The binder covers a patch of the ribosomal processing cysteine protease Prp where helix, strand and loop meet, a surface that mixes hydrophobic side chains with acidic and basic ones. The binder is an antibody Fv, made of a heavy and a light variable domain.

Target sequence: MIKIVIKYNDKNIEQFNISGHANAGPYGQDLVCAAITGIVSGALNALDINYRDKVRLEVLDNEVIIQALDLNDKHLQTMLNMLKIQIHTITTQYPKNTQFKEVS

Starting design: VH: QVQLVQSGAEVKKPGASVKVSCKAFGYTFTDAYIHWVRQAPGQGLEWVGWIYPGSGDTNYAQKFQGRVTMTRDTSISTAYMELSRLRSDDTAVYYCARQMQYNRRFDIWGQGTMVTVSS VL: DIQMTQSPSSVSASVGDRVTIACRASESVSIRLNWYQQRPGKAPQLLIYAASFLHSGVPSRFSGSGSGTDFTLTINSLQPEDFATYYCQQSRNRSWTFGGGTKLEIK

Backbone model:
Amino acid sequence: MIKIVIKYNDKNIEQFNISGHANAGPYGQDLVCAAITGIVSGALNALDINYRDKVRLEVLDNEVIIQALDLNDKHLQTMLNMLKIQIHTITTQYPKNTQFKEVS
Amino acid sequence: QVQLVQSGAEVKKPGASVKVSCKAFGYTFTDAYIHWVRQAPGQGLEWVGWIYPGSGDTNYAQKFQGRVTMTRDTSISTAYMELSRLRSDDTAVYYCARQMQYNRRFDIWGQGTMVTVSS
Amino acid sequence: DIQMTQSPSSVSASVGDRVTIACRASESVSIRLNWYQQRPGKAPQLLIYAASFLHSGVPSRFSGSGSGTDFTLTINSLQPEDFATYYCQQSRNRSWTFGGGTKLEIK
């Protein structure tokens, strides 16, 4: 199962925690894992290129962490909201394989 | 297990070149940067540069521009650092270190390679 | 390049002591600060990244704090294996500058 947790500070996205995708190789989940991995990998690269001083990016064994360090950068928030919508598009299509949670 | 294994100690004369190797084990070699860091006897750590094995892209500290070349052979998961026109103050232990692409830290280090430059 | 200054350059302490090592950047590095431990004759090992996060397998007696220009490594209740040299490193820009090191010696 792939878990996505999005933490907010007020109305701004503060952090993504995406787990289970790095070591999930079981039958029947490889297409969903591939879709989420593709979305997240593209986002990591775009954020690292364009916002390196405004984000903390971590790729751990079982977890990807994307944290906004400057919550008030409007362009960064637009990119993070795009990432959220891209992930949510996949999770709504595959509810048996994913968990999508937003917390404040 | 993830590790970096470096080539053995080298003794060189001033004006020569040295090429140190760093072989990666236990991870996808093309997914991480390889940094080179040196340490002169009794001194601190000095960053030399990095190579990204996936693309072959490099970045060198300005002090070493024109004297250092970093390469890799992805078929054997090995990175190389070559330092030319050696001087006695290039005497140091040379370390390779891994930085996973987005993780801004050196999480795995090689054992070090002693390079001695003497007449 | 961002200059990194460590203090003290050396410290003598006993097993069980609490030790604090400082690192100062010449300009803000945000949370982009790592700490490494180097035992005599060994390669450096990562202790702390992003100012305050312990690397996997690092004992909880190690802690890091700070942001911007001023950072601290604290070792609570020193153990015999903690006598080593400690280096800070900025990871904000692509020059990856290290501090000069702090040697922790047994008293």

However plausible they look, all structures and binding effects here are computed, not measured. Binder residues carry H: for the heavy chain or L: for the light chain, and target residues have no prefix. Numbering runs sequentially along each chain instead of following an antibody scheme. Each candidate is built on, and compared with, the current lead, which at first is the starting design.

If we swap in H:Y102L, does the binder hold the target any differently? This tyrosine, in the CDR-H3 loop, rests against the target's L44, N45, D48, L57 and V59.

Prediction: Yes, it loses much of its hold. No reliable bound arrangement emerges. Leucine keeps the hydrophobic character, but probably cannot span helix and strand as the broad tyrosine ring does.

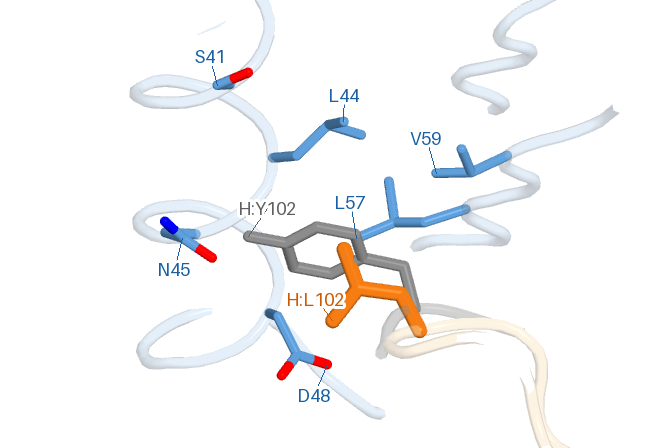
H:Y102L near L44, N45, D48, L57 and V59, with the old side chain gray, the new one orange and target residues blue. These views use one predicted model apiece and draw its polar contacts as dashes; the text goes by what most predictions agree on, which may be fewer bonds.

How would you describe the impact of H:R104Q with L:F53S? The CDR-H3 arginine forms a salt bridge with D48, and the CDR-L2 phenylalanine lies against R56.

Prediction: Negative, most likely. The binder's placement becomes uncertain. Glutamine lacks the charge for a salt bridge and serine has no ring to lay against an arginine, so either loss could be responsible.

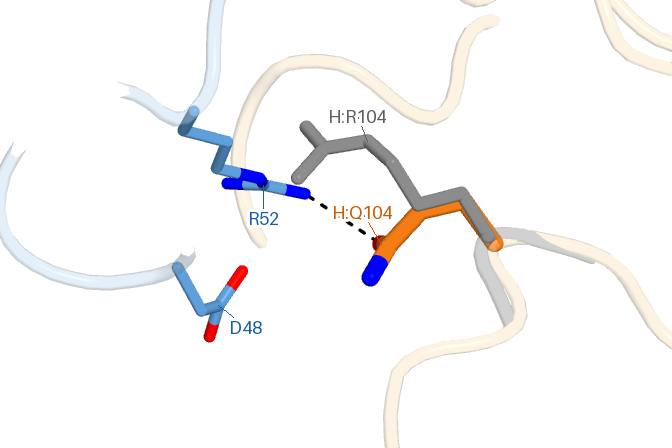
H:R104Q beside the target's D48 and R52.

Do H:N103R and H:R105Y render the binder less effective? Both sit in CDR-H3, where the asparagine hydrogen-bonds to the backbone of V59 and the arginine makes a salt bridge with E58.

Prediction: Yes, far less effective. There is no trustworthy complex to inspect, but the pair plausibly removes two attachments to the same strand: a short-range hydrogen bond and a charge pairing.

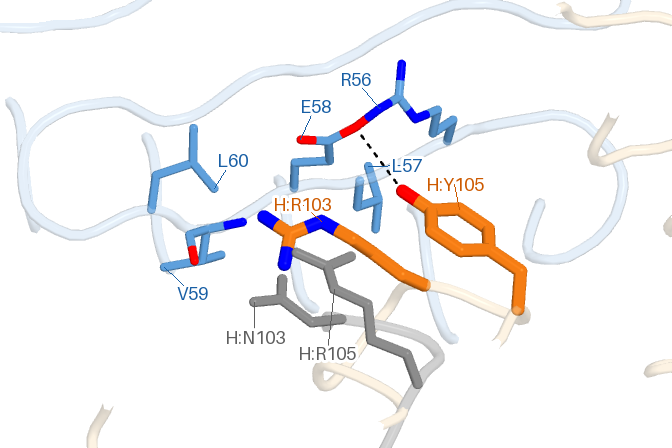
H:N103R and H:R105Y along the target stretch from R56 to L60.

Does H:R105T with L:F53E improve binding, or is it a liability? Here the arginine that pairs with E58 changes along with the ring that touches R56.

Prediction: It's a serious liability. The binder finds no convincing position. Threonine cannot replace the salt bridge, and although glutamate could in principle attract R56, any such attraction seems too weak to rescue the pair.

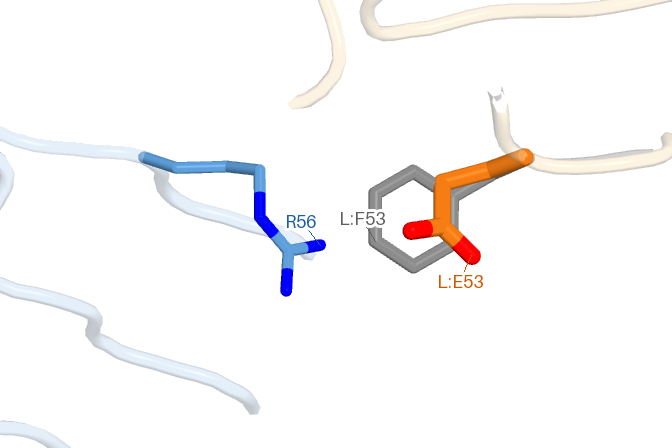
L:F53E beside R56, overlaid on the current lead's pose.

What are H:N103I and L:R32Y likely to do to binding? The asparagine bonds to the V59 backbone, while the CDR-L1 arginine bonds to the backbone of R52 and V55.

Prediction: Likely diminish it greatly. The new contacts cannot be read with confidence. Isoleucine's side chain cannot hydrogen-bond, and a rigid tyrosine may not reach the atoms that arginine does.

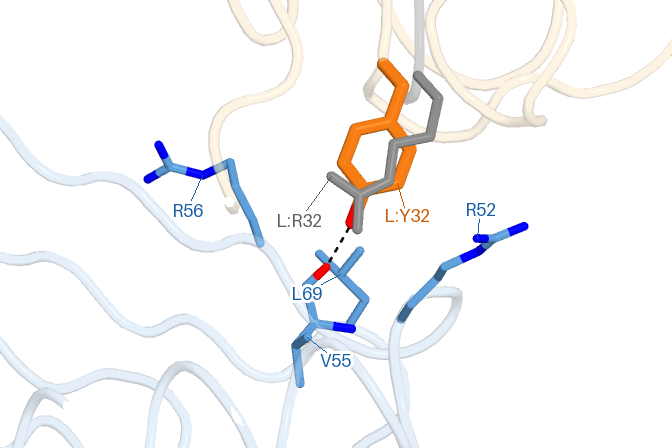
L:R32Y among the target's R52, V55, R56 and L69.

If we swap in L:R32Q and L:R92K, does the binder hold on any differently? The first arginine bonds to the R52 and V55 backbone, and the second, in CDR-L3, leans on D53 and forms a salt bridge with it.

Prediction: Yes, it holds on better, and this candidate becomes the current lead. L:Q32 keeps the bond to V55, and L:K92 stays against D53 without the salt bridge. These contacts do not explain the gain, though removing a positive charge near R52 and R56 may help.

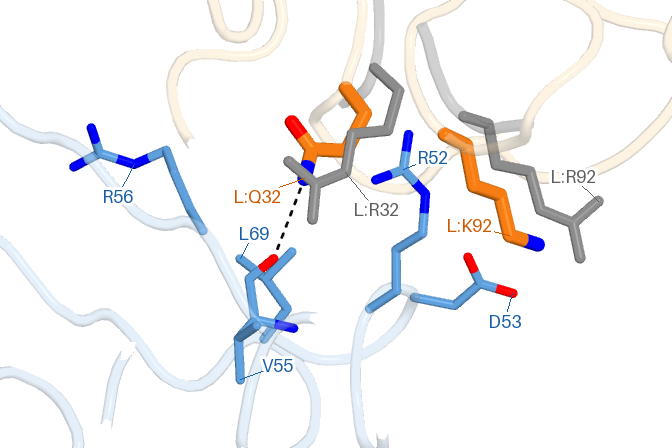
L:R32Q and L:R92K with R52, D53, V55, R56 and L69.

How would you describe the impact of H:N103R with L:I31S? The asparagine supplies the bond to V59, and the CDR-L1 isoleucine makes hydrophobic contact with the target's L69.

Prediction: Strongly negative, most likely. No dependable complex forms in the model. Arginine may be too long for the backbone bond, while serine offers a leucine little surface to rest on.

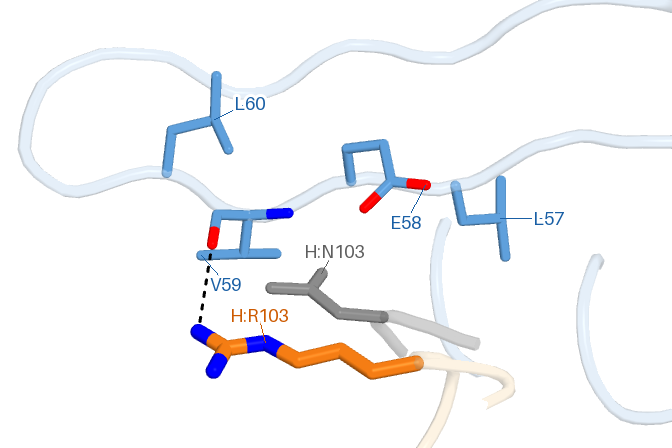
H:N103R next to L57, E58, V59 and L60.

Does H:Q101K render the binder less effective? This CDR-H3 glutamine has no consistent contact with the target.

Prediction: No, more effective, and the substitution joins the current lead. The lysine only grazes N45, while elsewhere L:R94 comes to rest against R52. So faint a touch hardly explains the result. The added charge may suit the nearby acidic residues, or the loop may settle differently.

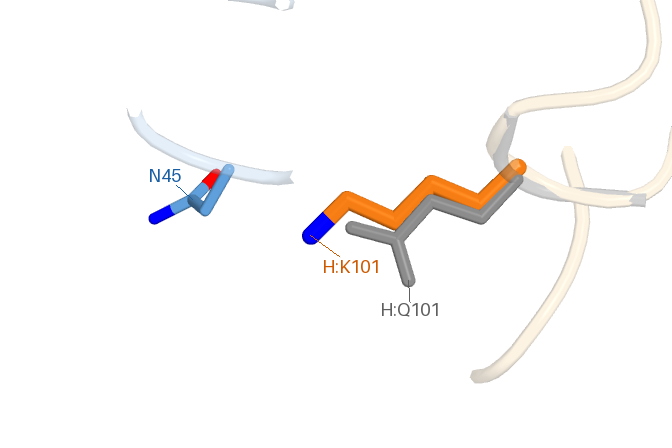
H:Q101K beside the target's N45.

Does H:R104F with H:R105N improve binding, or is it a liability? In the current lead, H:R104 lies against R52 despite their like charges and bonds to its backbone, while H:R105 still pairs with E58.

Prediction: It's a major liability. The bound arrangement is left in doubt. Phenylalanine's side chain cannot donate a hydrogen bond and asparagine is uncharged, so both polar links are probably lost.

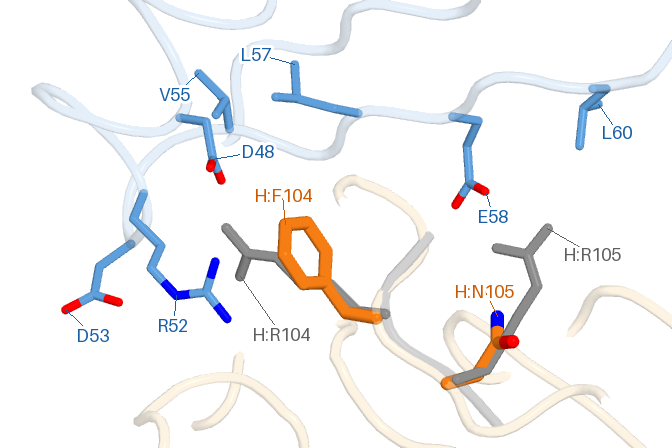
H:R104F and H:R105N near D48, R52 and E58, overlaid on the current lead's pose.

What are H:N103R and H:F106L likely to do to binding? The asparagine holds the V59 backbone, whereas the phenylalanine, also in CDR-H3, makes no lasting target contact.

Prediction: Likely diminish it sharply. The binder cannot be placed reliably. H:N103R has now fared badly with three different partners, which makes it the main suspect, although H:F106L could disturb the loop from within.

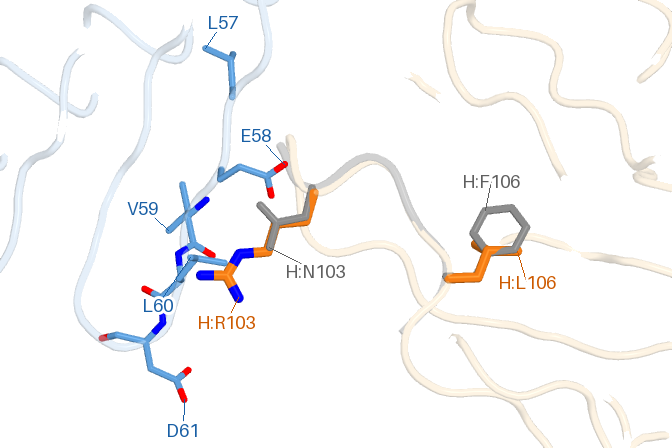
H:N103R and H:F106L near L57 through D61, overlaid on the current lead's pose.

If we swap in H:Y102T and L:I31Y, does the binder's grip change? The tyrosine spans the patch around L44, L57 and V59, and the isoleucine touches L69.

Prediction: Yes, it loosens a great deal. No clear binding geometry remains. Threonine is probably too small to cover the patch, in line with the leucine result, though extra bulk at L:31 may also hurt.

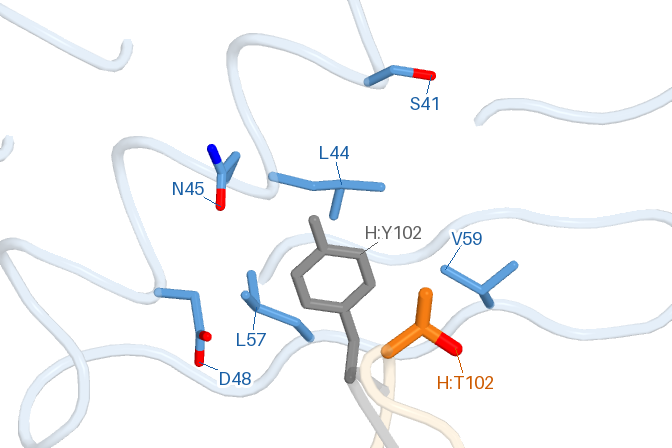
H:Y102T near L44, N45, D48, L57 and V59, overlaid on the current lead's pose.

How would you describe the impact of H:R104K with L:S30Y? The arginine rests on R52 and bonds to its backbone, and the CDR-L1 serine just brushes L69.

Prediction: Positive, most likely, and both substitutions enter the current lead. H:K104 keeps the R52 contacts and adds a hydrogen bond to the V55 backbone. L:Y30 lies across L69 and D70, and L:Q32 gains a bond to the D53 backbone. Better backbone bonding and broader loop coverage could each contribute, and this pair cannot separate them.

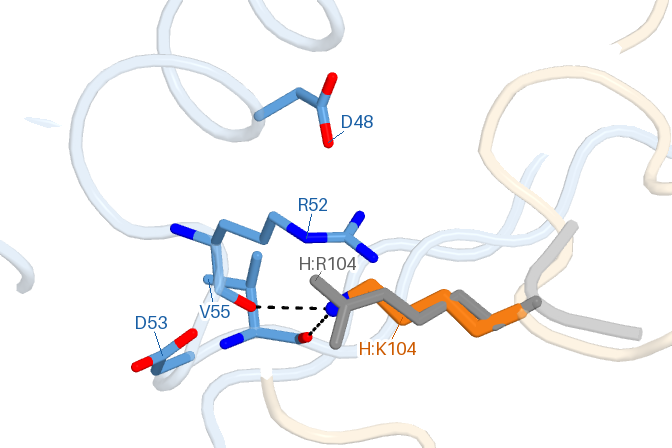
H:R104K with the target's D48, R52, D53 and V55.

Do H:Y102R and L:Y30R render the binder less effective? One tyrosine covers the patch between helix and strand, and the other covers L69 and D70.

Prediction: Yes, much less effective. The modelled complex is unreliable. Each site offers an aspartate that might attract arginine, but each also has hydrophobic surface that a ring probably covers better.

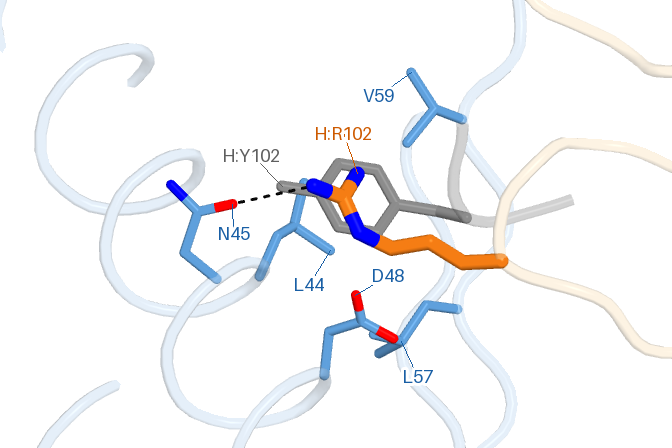
H:Y102R among L44, N45, D48, L57 and V59.

Does H:R105P with L:N93Q improve binding, or is it a liability? The arginine forms the E58 salt bridge, and the CDR-L3 asparagine only skims R52 and D53.

Prediction: It's a severe liability. No settled pose results. Proline is the likelier cause, since it removes the charge and constrains the loop's backbone, but the milder glutamine change is not tested alone.

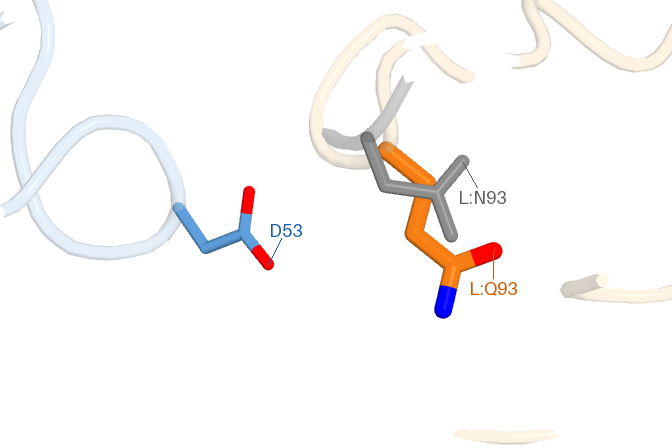
L:N93Q beside D53, overlaid on the current lead's pose.

What's L:R94T likely to do to binding? This CDR-L3 arginine sits close to the like charge of R52.

Prediction: Likely nothing, so the current lead keeps its arginine. Threonine rests against R52 and removes the apparent repulsion. That repulsion may cost little to begin with, perhaps because water screens the charges.

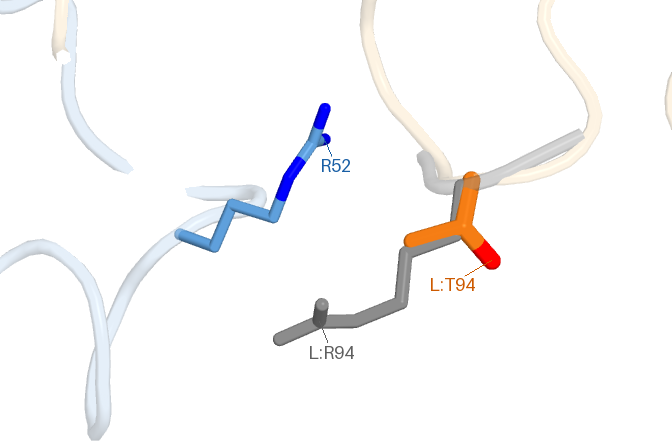
L:R94T beside the target's R52.

If we swap in H:N103D and L:Y30I, does the binder hold on any differently? The asparagine bonds to the V59 backbone, and the tyrosine lies over L69 and D70.

Prediction: Yes, it holds far more weakly. Its position on the target is unresolved. Aspartate has nearly the shape of asparagine, but cannot donate a hydrogen bond and brings negative charge near E58. That may be the problem, along with the loss of the ring at L:30.

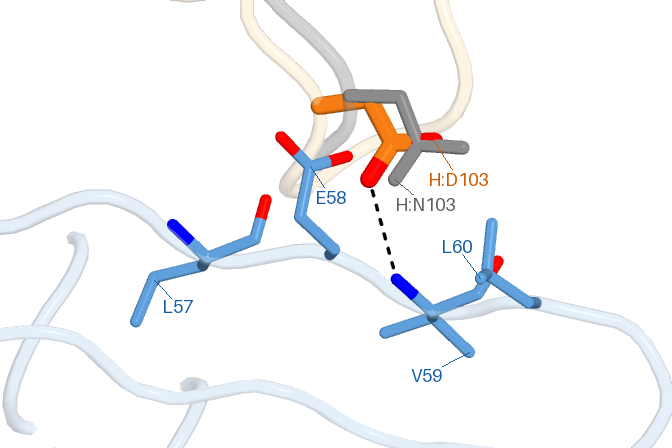
H:N103D next to L57, E58, V59 and L60.

How would you describe the impact of L:I31Q with L:K92H? The isoleucine sits against L69 and the lysine against D53.

Prediction: Negative, most likely. L:H92 still meets D53, but L:Q31 makes only glancing contact with Q67 and L69. L:Y30 loses D70, L:Q32 loses its bond to D53, and L:F53 leaves R56, while the framework residue L:Y49 gains contact with E58. The light chain seems to shift, possibly because its hydrophobic footing on L69 weakens.

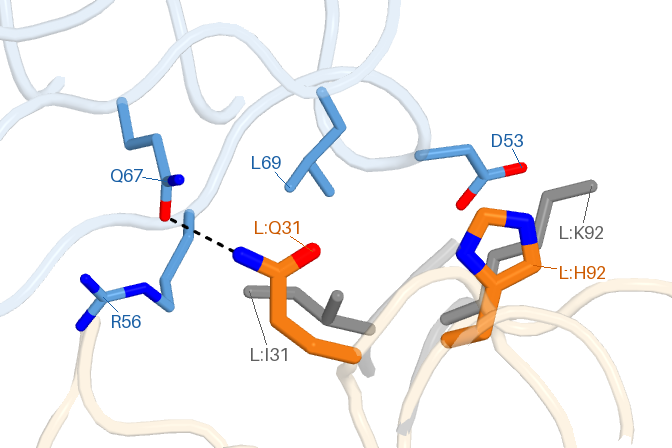
L:I31Q and L:K92H with D53, R56, Q67 and L69.

The best design in the series carries H:Q101K, H:R104K, L:S30Y, L:R32Q and L:R92K. It is predicted to bind far better than the starting design, and its interface is modelled with confidence.

Final design: VH: QVQLVQSGAEVKKPGASVKVSCKAFGYTFTDAYIHWVRQAPGQGLEWVGWIYPGSGDTNYAQKFQGRVTMTRDTSISTAYMELSRLRSDDTAVYYCARQMKYNKRFDIWGQGTMVTVSS VL: DIQMTQSPSSVSASVGDRVTIACRASESVYIQLNWYQQRPGKAPQLLIYAASFLHSGVPSRFSGSGSGTDFTLTINSLQPEDFATYYCQQSKNRSWTFGGGTKLEIK

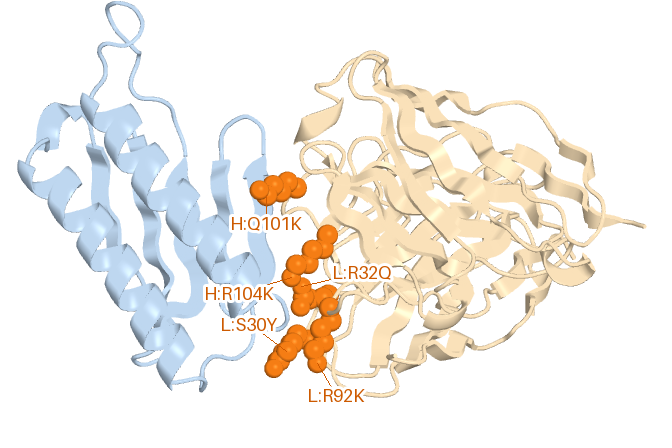
The whole final complex, with the target pale blue, the binder pale orange and side chains that differ from the start as orange spheres.

So what does this surface of Prp want? The predictions favor a CDR-H3 with tyrosine at H:102 to span helix and strand, asparagine at H:103 to bond to the V59 backbone, and arginine at H:105 to pair with E58. Lysine at H:104 reaches the backbone of R52 and V55, and lysine at H:101 helps despite minimal contact. Of these positions, only H:101 and H:102 are tested alone, so the other preferences are inferred from pairs.

On the light chain, the predictions favor an aromatic ring at L:30 and a hydrophobic side chain at L:31 around the target's L69. They also favor a neutral hydrogen-bonding glutamine at L:32, which ends up touching L69 and bonding to the D53 backbone, with lysine at L:92 against D53 and phenylalanine at L:53 against R56. L:94 accepts either arginine or threonine.

The changes to avoid are trading the H:102 ring for a smaller or charged side chain, replacing the H:103 amide, and removing the H:105 charge. Charge matching alone is a poor guide here, since the favored design tolerates like charges near R52 and draws much of its interface from close packing and bonds to the target's backbone.